The target is a sulfurtransferase, or possibly one domain of it, from the elephant shark Callorhinchus milii. Its site includes an acidic helical stretch, S73 to D78, the loop residue L123, and a helix running from W150 to S158.

Target sequence: MFRAVSRSVSLWRALRWVSAAQRESRASRVPIFVTHHATYRILTAPPMHTISYEELKELLESHVLLIDVREKSEIEEDGQICGSVNIPLRDLENSLKMDPDTFLEKYKVKMPSTKDKIVFSCLGGVRSKAALDTALLAGYSKALHFPGGWEEWVKEESEKKS

Starting nanobody: QVQLQESGGGLVQPGGSLRLSCAASGFTFSSINMRWYRQAPGEEREFVAFINYSGAITNYADSVKGRFTISRDNGKNTLYLQMNSLKPEDTAVYFCVAGRFGEPKSWGQGTQVTVSS

Predicted structure:
Amino acid sequence: MFRAVSRSVSLWRALRWVSAAQRESRASRVPIFVTHHATYRILTAPPMHTISYEELKELLESHVLLIDVREKSEIEEDGQICGSVNIPLRDLENSLKMDPDTFLEKYKVKMPSTKDKIVFSCLGGVRSKAALDTALLAGYSKALHFPGGWEEWVKEESEKKS
Amino acid sequence: QVQLQESGGGLVQPGGSLRLSCAASGFTFSSINMRWYRQAPGEEREFVAFINYSGAITNYADSVKGRFTISRDNGKNTLYLQMNSLKPEDTAVYFCVAGRFGEPKSWGQGTQVTVSS
Repeated sequence: MFRAVSRSVSLWRALRWVSAAQRESRASRVPIFVTHHATYRILTAPPMHTISYEELKELLESHVLLIDVREKSEIEEDGQICGSVNIPLRDLENSLKMDPDTFLEKYKVKMPSTKDKIVFSCLGGVRSKAALDTALLAGYSKALHFPGGWEEWVKEESEKKS
Repeated sequence: QVQLQESGGGLVQPGGSLRLSCAASGFTFSSINMRWYRQAPGEEREFVAFINYSGAITNYADSVKGRFTISRDNGKNTLYLQMNSLKPEDTAVYFCVAGRFGEPKSWGQGTQVTVSS
């Protein structure tokens, strides 16, 4: 893909993390054209599954489900974005296959349908990109990730202090 | 070389208050997140409170929420913990801890707090 963007976590690392699905589909039949433009350049139009801090704030006001894939100890010690639900990355695939009543009992929120928009976050974007890919493979086609993670959230909220 | 020196511990009766201080040197204090941990005899170290580099974001262990307040003065390179409504189970050595998210942390030597009637 591209580099575009921000400095955030390096996206090329994501490639290393292959696992399976590597075969990127090529969204397969997605016309290349579509992936590009909508505007063009050497690289990236913003990826359609990535959101900024400001976009996340707007989505949270409309009650999007935000899943933080950090470990529980990170949440307990460092804090979390208000309203987010903690599902560590290692548990995510199983959690997305859970029976809805069990999900509700465990996480205290309704299990999302595969047509719902859901957002993933972690500390700095690496785990949340992995979470995004897991969710896409599981059929959550509107899944998004906030690559800045807890680190960016804390920085932005600190700068708004008043 | 990071140096963290806690002070302000002591003996206090249940219901009392203490204010701990941690003087920091050897690093840019205003760019580093800070935490308090505690360790009671025979137990593992336990998280108490977190404050980010600017002071705008804080977090507390459930056992101290509402009773303890973490704060920092970046002009004096000092971290504080105000401890109110102290209980015997707050008896522990309290440690000042510095570190960025995801990186190794530096620990102070600790200061003893004893809550006993």

Both chains are numbered sequentially, without an antibody numbering scheme. All structures and binding outcomes here are computational predictions, and none has been measured.

Initially, the binder's R35 forms a salt bridge with target D78, while its Y37, F47 and N59 meet the same acidic stretch. CDR2 lies along target V154 and S158, and CDR3 contributes F101. Each variant is made from the baseline, the best design so far.

N to I at position 52, in CDR2, is predicted to bind more weakly than the baseline. N52 rests on target V154 and hydrogen bonds to S158. Isoleucine cannot make that bond, and its branched shape may fit poorly. No reliable pose emerges, and the swap is dropped.

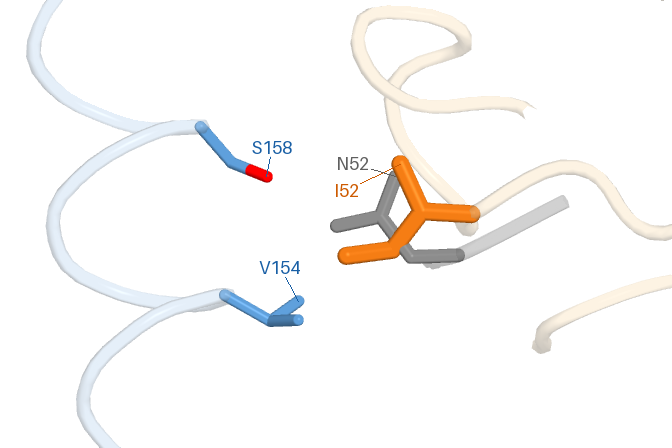
N to I at position 52 near target V154 and S158, with the old side chain gray, the new one orange and target residues blue. In every panel, a dashed line is a polar contact in that particular model; a bond that most other predictions lack is treated as absent in the text.

Next, N to H at position 52 is paired with A to K at position 56. Predicted binding is enhanced. H52 keeps the contact with target V154 but gives up the bond to S158. Where A56 simply lay against S158, the longer K56 also bonds to its backbone and reaches target K161. The pose shifts, bringing binder I57 against target E157 and S158. Neither swap can be credited alone, and both enter the baseline.

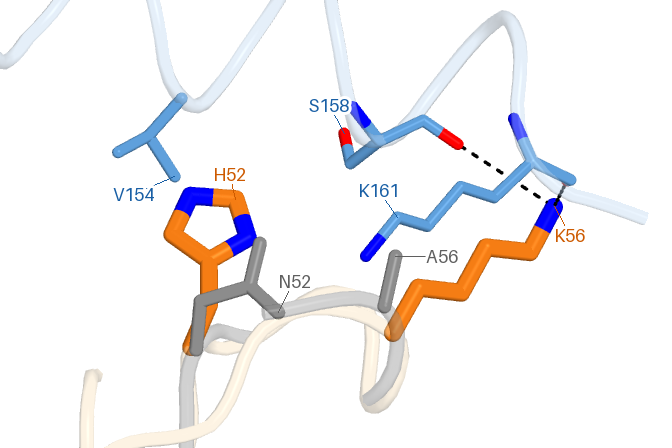
N to H at 52 and A to K at 56, with target V154, S158 and K161.

Swapping G to M at position 102, in CDR3, sharply reduces predicted affinity. G102 only grazes target L123. Methionine might seem a good partner for leucine, but no dependable pose results, perhaps because this loop cannot accommodate it. Glycine stays.

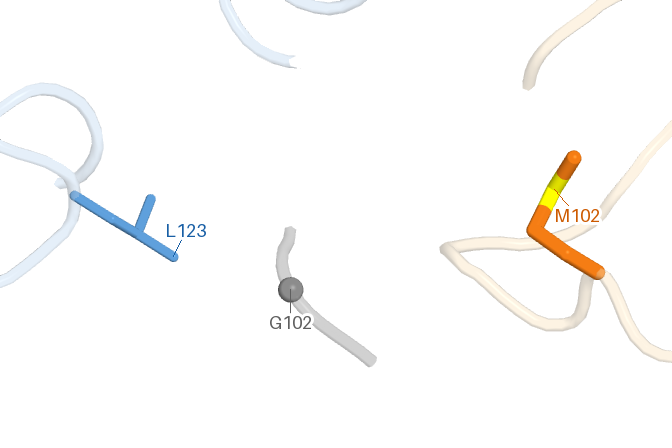
G to M at 102, overlaid on the earlier pose beside target L123.

After I to Y at position 32, H to F at 52, S to G at 54 and K to A at 56, the binder is expected to bind far more loosely. Alanine cannot reproduce the lysine's reach to target S158 and K161, and glycine may loosen CDR2. With no credible pose, the loss cannot be assigned to any one swap, and all are discarded.

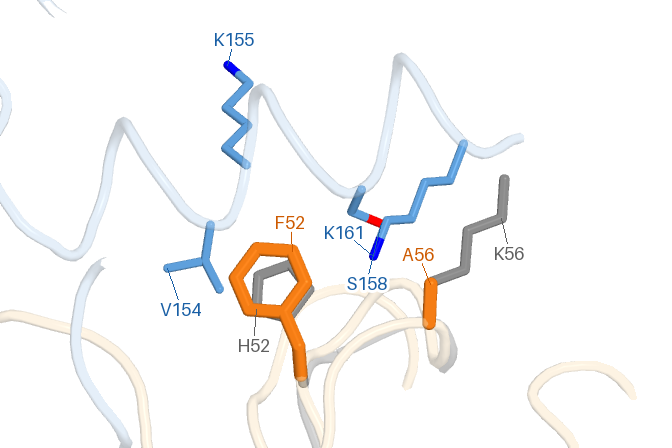
H to F at 52 and K to A at 56, with target V154, K155, S158 and K161.

G to F at position 102 with K to R at position 105 is predicted to be much weaker than the baseline. Both add bulk to CDR3 where it has little hold: G102 brushes target L123, and K105 has no lasting partner. The complex cannot be modelled reliably, and neither swap is kept.

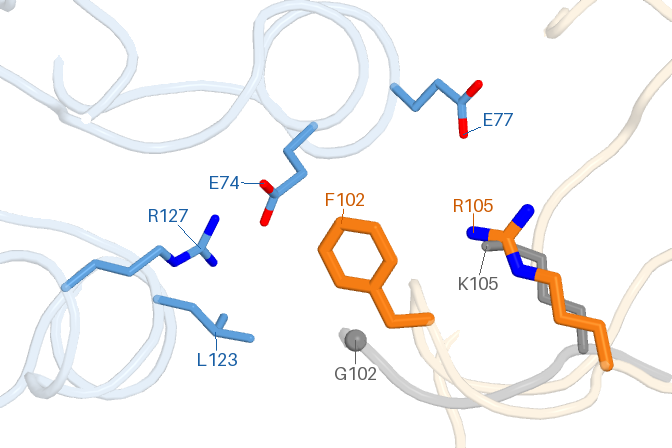
G to F at 102 and K to R at 105, overlaid on the earlier pose with target E74, E77, L123 and R127.

K to R at position 105 is then examined alone. Predicted binding is greatly diminished, again without a trustworthy pose. The charge is unchanged and the lysine had no steady contact to lose, so the contacts offer no explanation. The swap is set aside, but it is enough to account for the preceding result without blaming F102.

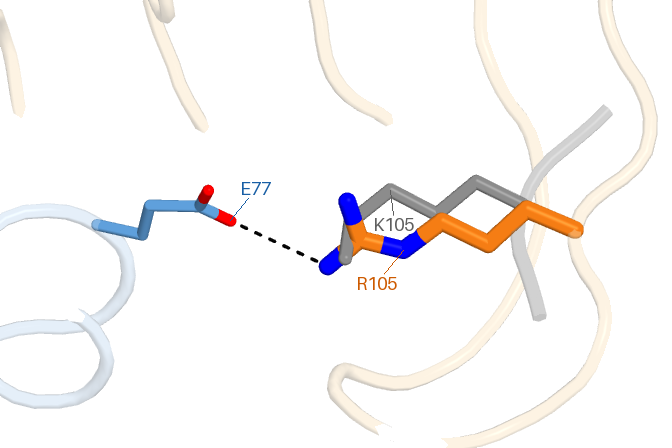
K to R at 105, with target E77.

Combining G to F at position 102 with E to G at position 103 enhances predicted affinity. F102 lies against target R23, E74 and L123, well beyond glycine's reach. Position 103 has no steady contact either way, but glycine there may let the loop bend to seat the ring, and it removes a negative charge near an acidic site. The pose shifts: binder F101 leaves target D78 and L123, while binder R35 gains a salt bridge to E77. The pair is carried forward.

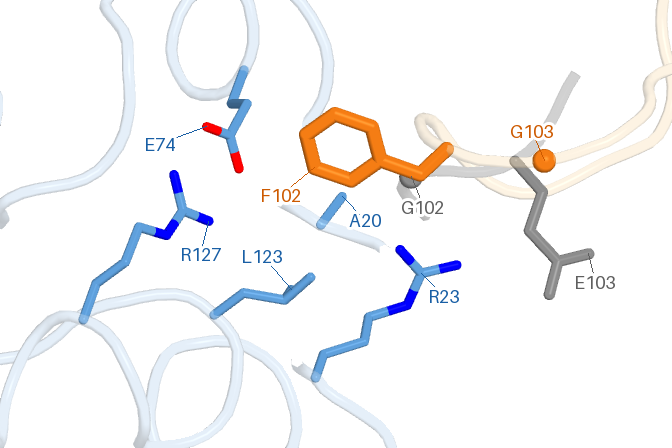
G to F at 102 and E to G at 103, with target R23, E74, L123 and R127.

After I to T at position 32, N to E at 33, F to V at 50 and K to R at 105, the binder is predicted to bind more tightly. R105 now forms a salt bridge with target E77, suggesting that its value depends on its surroundings. V50 largely gives up the phenylalanine's contact with target D78, and binder H52 gains a bond to that residue's backbone. T32 has no steady partner, and E33 sits close to the like charge of D78. All four join the baseline, though not all need be helpful.

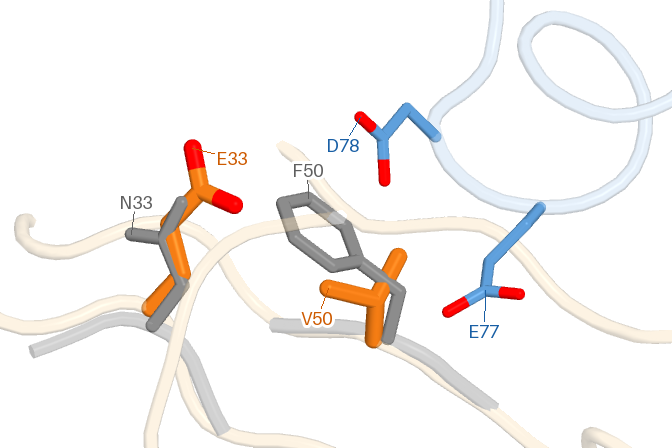
F to V at 50 and N to E at 33, with target E77 and D78.

Y to S at position 53 with F to H at position 101 is predicted to be far weaker than the baseline. S53 loses the tyrosine's light touch on target V154 and S158. H101 covers target S73, E74 and E77 as phenylalanine did, and adds hydrogen bonds to S73 and E77. Yet binder Y37, I57 and F102 lose their packing on target E77, W150 and L123, respectively. The new bonds apparently fail to compensate, and the baseline stands.

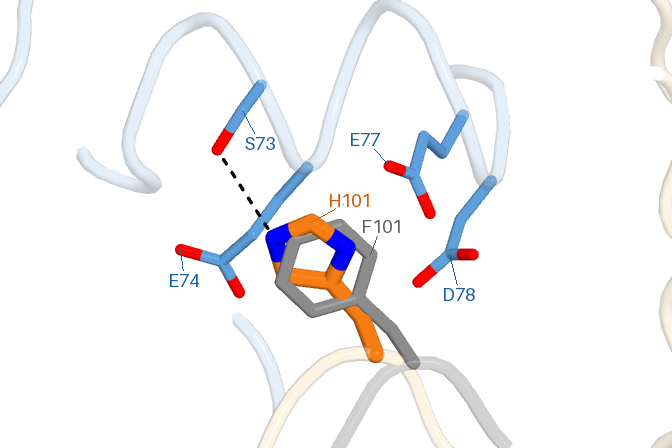
F to H at 101, with target S73, E74, E77 and D78.

H to F at position 52 is now tested by itself. Predicted binding is enhanced. Histidine touched target V154 and bonded to the D78 backbone. Phenylalanine forfeits that bond but spans D78, W150 and V154, and binder Y53 gains contact with target K155. A broad nonpolar ring plausibly suits the tryptophan and valine surface. This swap, previously one of four in an unfavorable variant, is adopted.

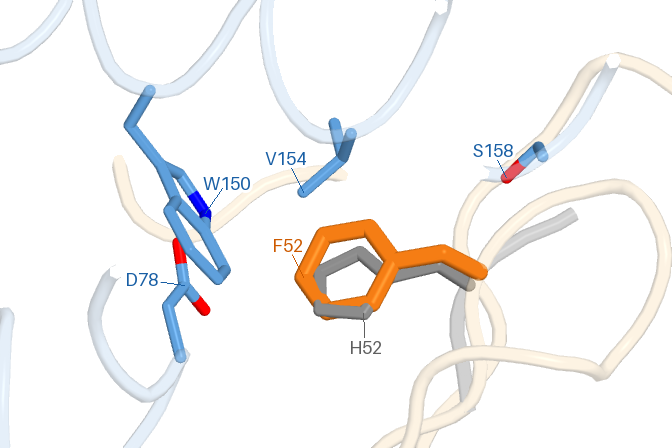
H to F at 52, with target D78, W150, V154 and S158.

Together, F to V at position 52, I to T at 57, N to Y at 59 and R to K at 105 greatly reduce predicted affinity. V52 and T57 offer less nonpolar surface to target W150 and V154. The other swaps replace N59, bonded to the backbone of target E76 and E77, and the salt-bridging R105. No convincing pose remains to separate these effects, and none is retained.

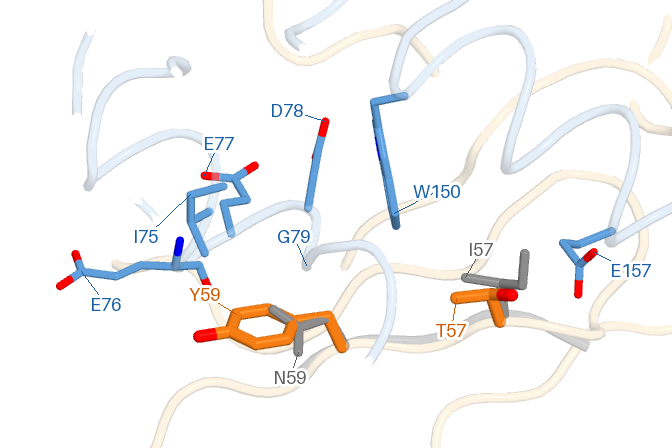
N to Y at 59 and I to T at 57, overlaid on the earlier pose with target I75 to G79, W150 and E157.

After K to R at position 56 and N to Y at position 59, the binder is expected to bind much more loosely, with no reliable pose. In the baseline, K56 bonds to the backbone of target K160, and N59 fits against E77, D78 and G79. Tyrosine is probably too large to reproduce asparagine's close backbone bonds, although it is never tested alone. Both swaps are dropped.

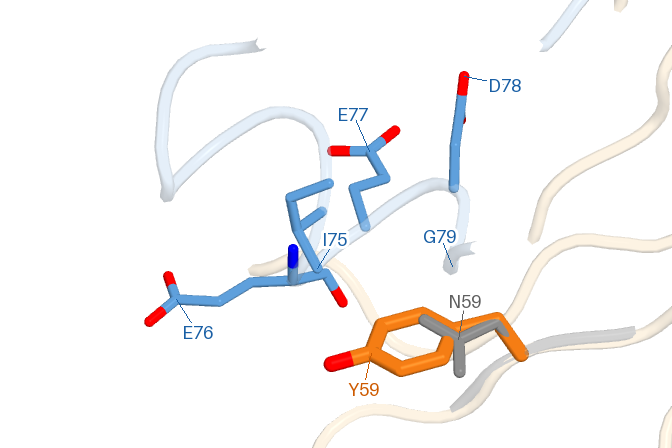
N to Y at 59, overlaid on the earlier pose with target I75 to G79.

F to V at position 52 with S to E at position 54 is predicted to be weaker than the baseline. Valine retains target V154 but no longer reaches D78 or W150. E54 loses the serine's bond to the S158 backbone and finds no replacement. Either loss could matter, and the baseline is unchanged.

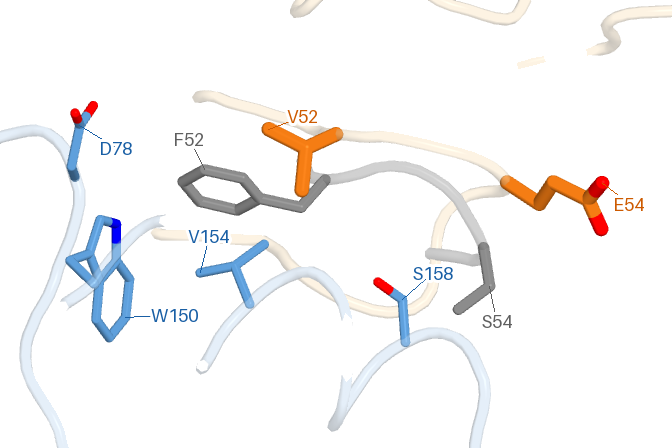
F to V at 52 and S to E at 54, with target D78, W150, V154 and S158.

Here F to A at position 101 is combined with R to Y at position 105. Predicted binding is greatly diminished. Alanine vacates target S73, E74 and E77 and merely brushes D78. Y105 hydrogen bonds to E77 but cannot supply arginine's complementary charge. Binder F102 also loses target L123, and the pair is rejected.

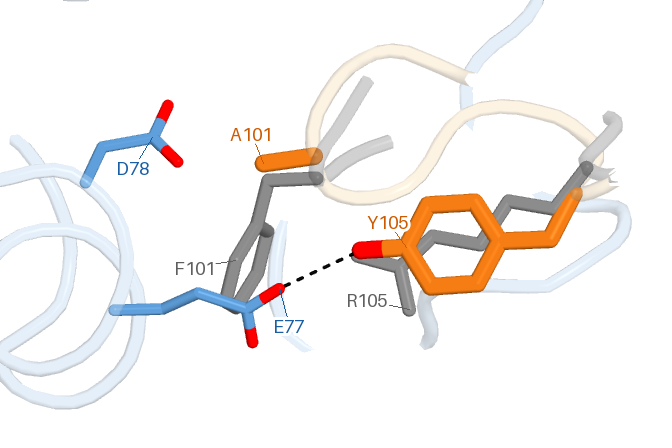
F to A at 101 and R to Y at 105, with the old binder overlaid on the new pose beside target E77 and D78.

Swapping R to Y at position 35, in CDR1, sharply reduces predicted affinity and leaves no dependable pose. R35 forms salt bridges with both target E77 and D78, which neutral tyrosine cannot do. As the only change, it points to this charge pairing as an anchor, and arginine stays.

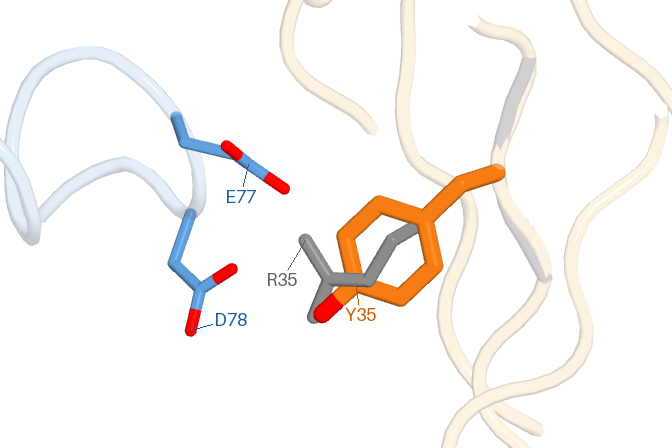
R to Y at 35, overlaid on the earlier pose with target E77 and D78.

The best design overall carries T32, E33, V50, F52, K56, F102, G103 and R105. It is predicted to bind far better than the start, with a confidently modelled interface.

Final sequence: QVQLQESGGGLVQPGGSLRLSCAASGFTFSSTEMRWYRQAPGEEREFVAVIFYSGKITNYADSVKGRFTISRDNGKNTLYLQMNSLKPEDTAVYFCVAGRFFGPRSWGQGTQVTVSS

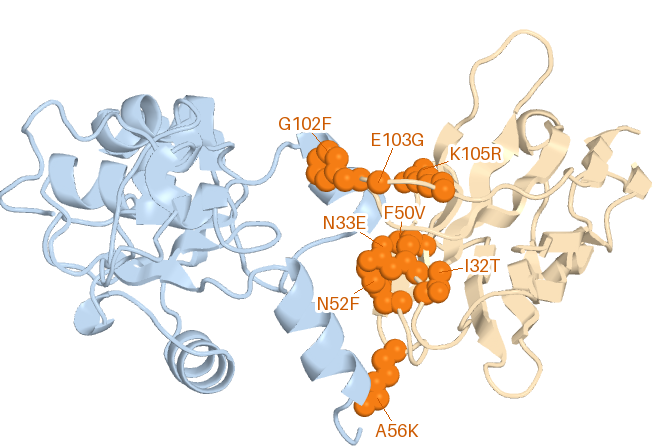
The final complex, with the target pale blue, the binder pale orange and side chains that differ from the start as orange spheres.

The predictions favor positive charge facing target E77 and D78, supplied by binder R35 and, in the final setting, R105. They favor an aromatic ring at position 52, beside I57, to cover target W150 and V154. In CDR3, they favor F101 against target S73, E74 and E77, and F102 against L123, accompanied by G103. Compact polar residues at 54 and 59, along with K56, bond to the target's backbone.

The clearest things to avoid are tyrosine at 35, isoleucine at 52 and methionine at 102, each unfavorable where tested alone. Evidence from combined swaps also argues against valine at 52, tyrosine at 59, and a smaller or more polar side chain at 101.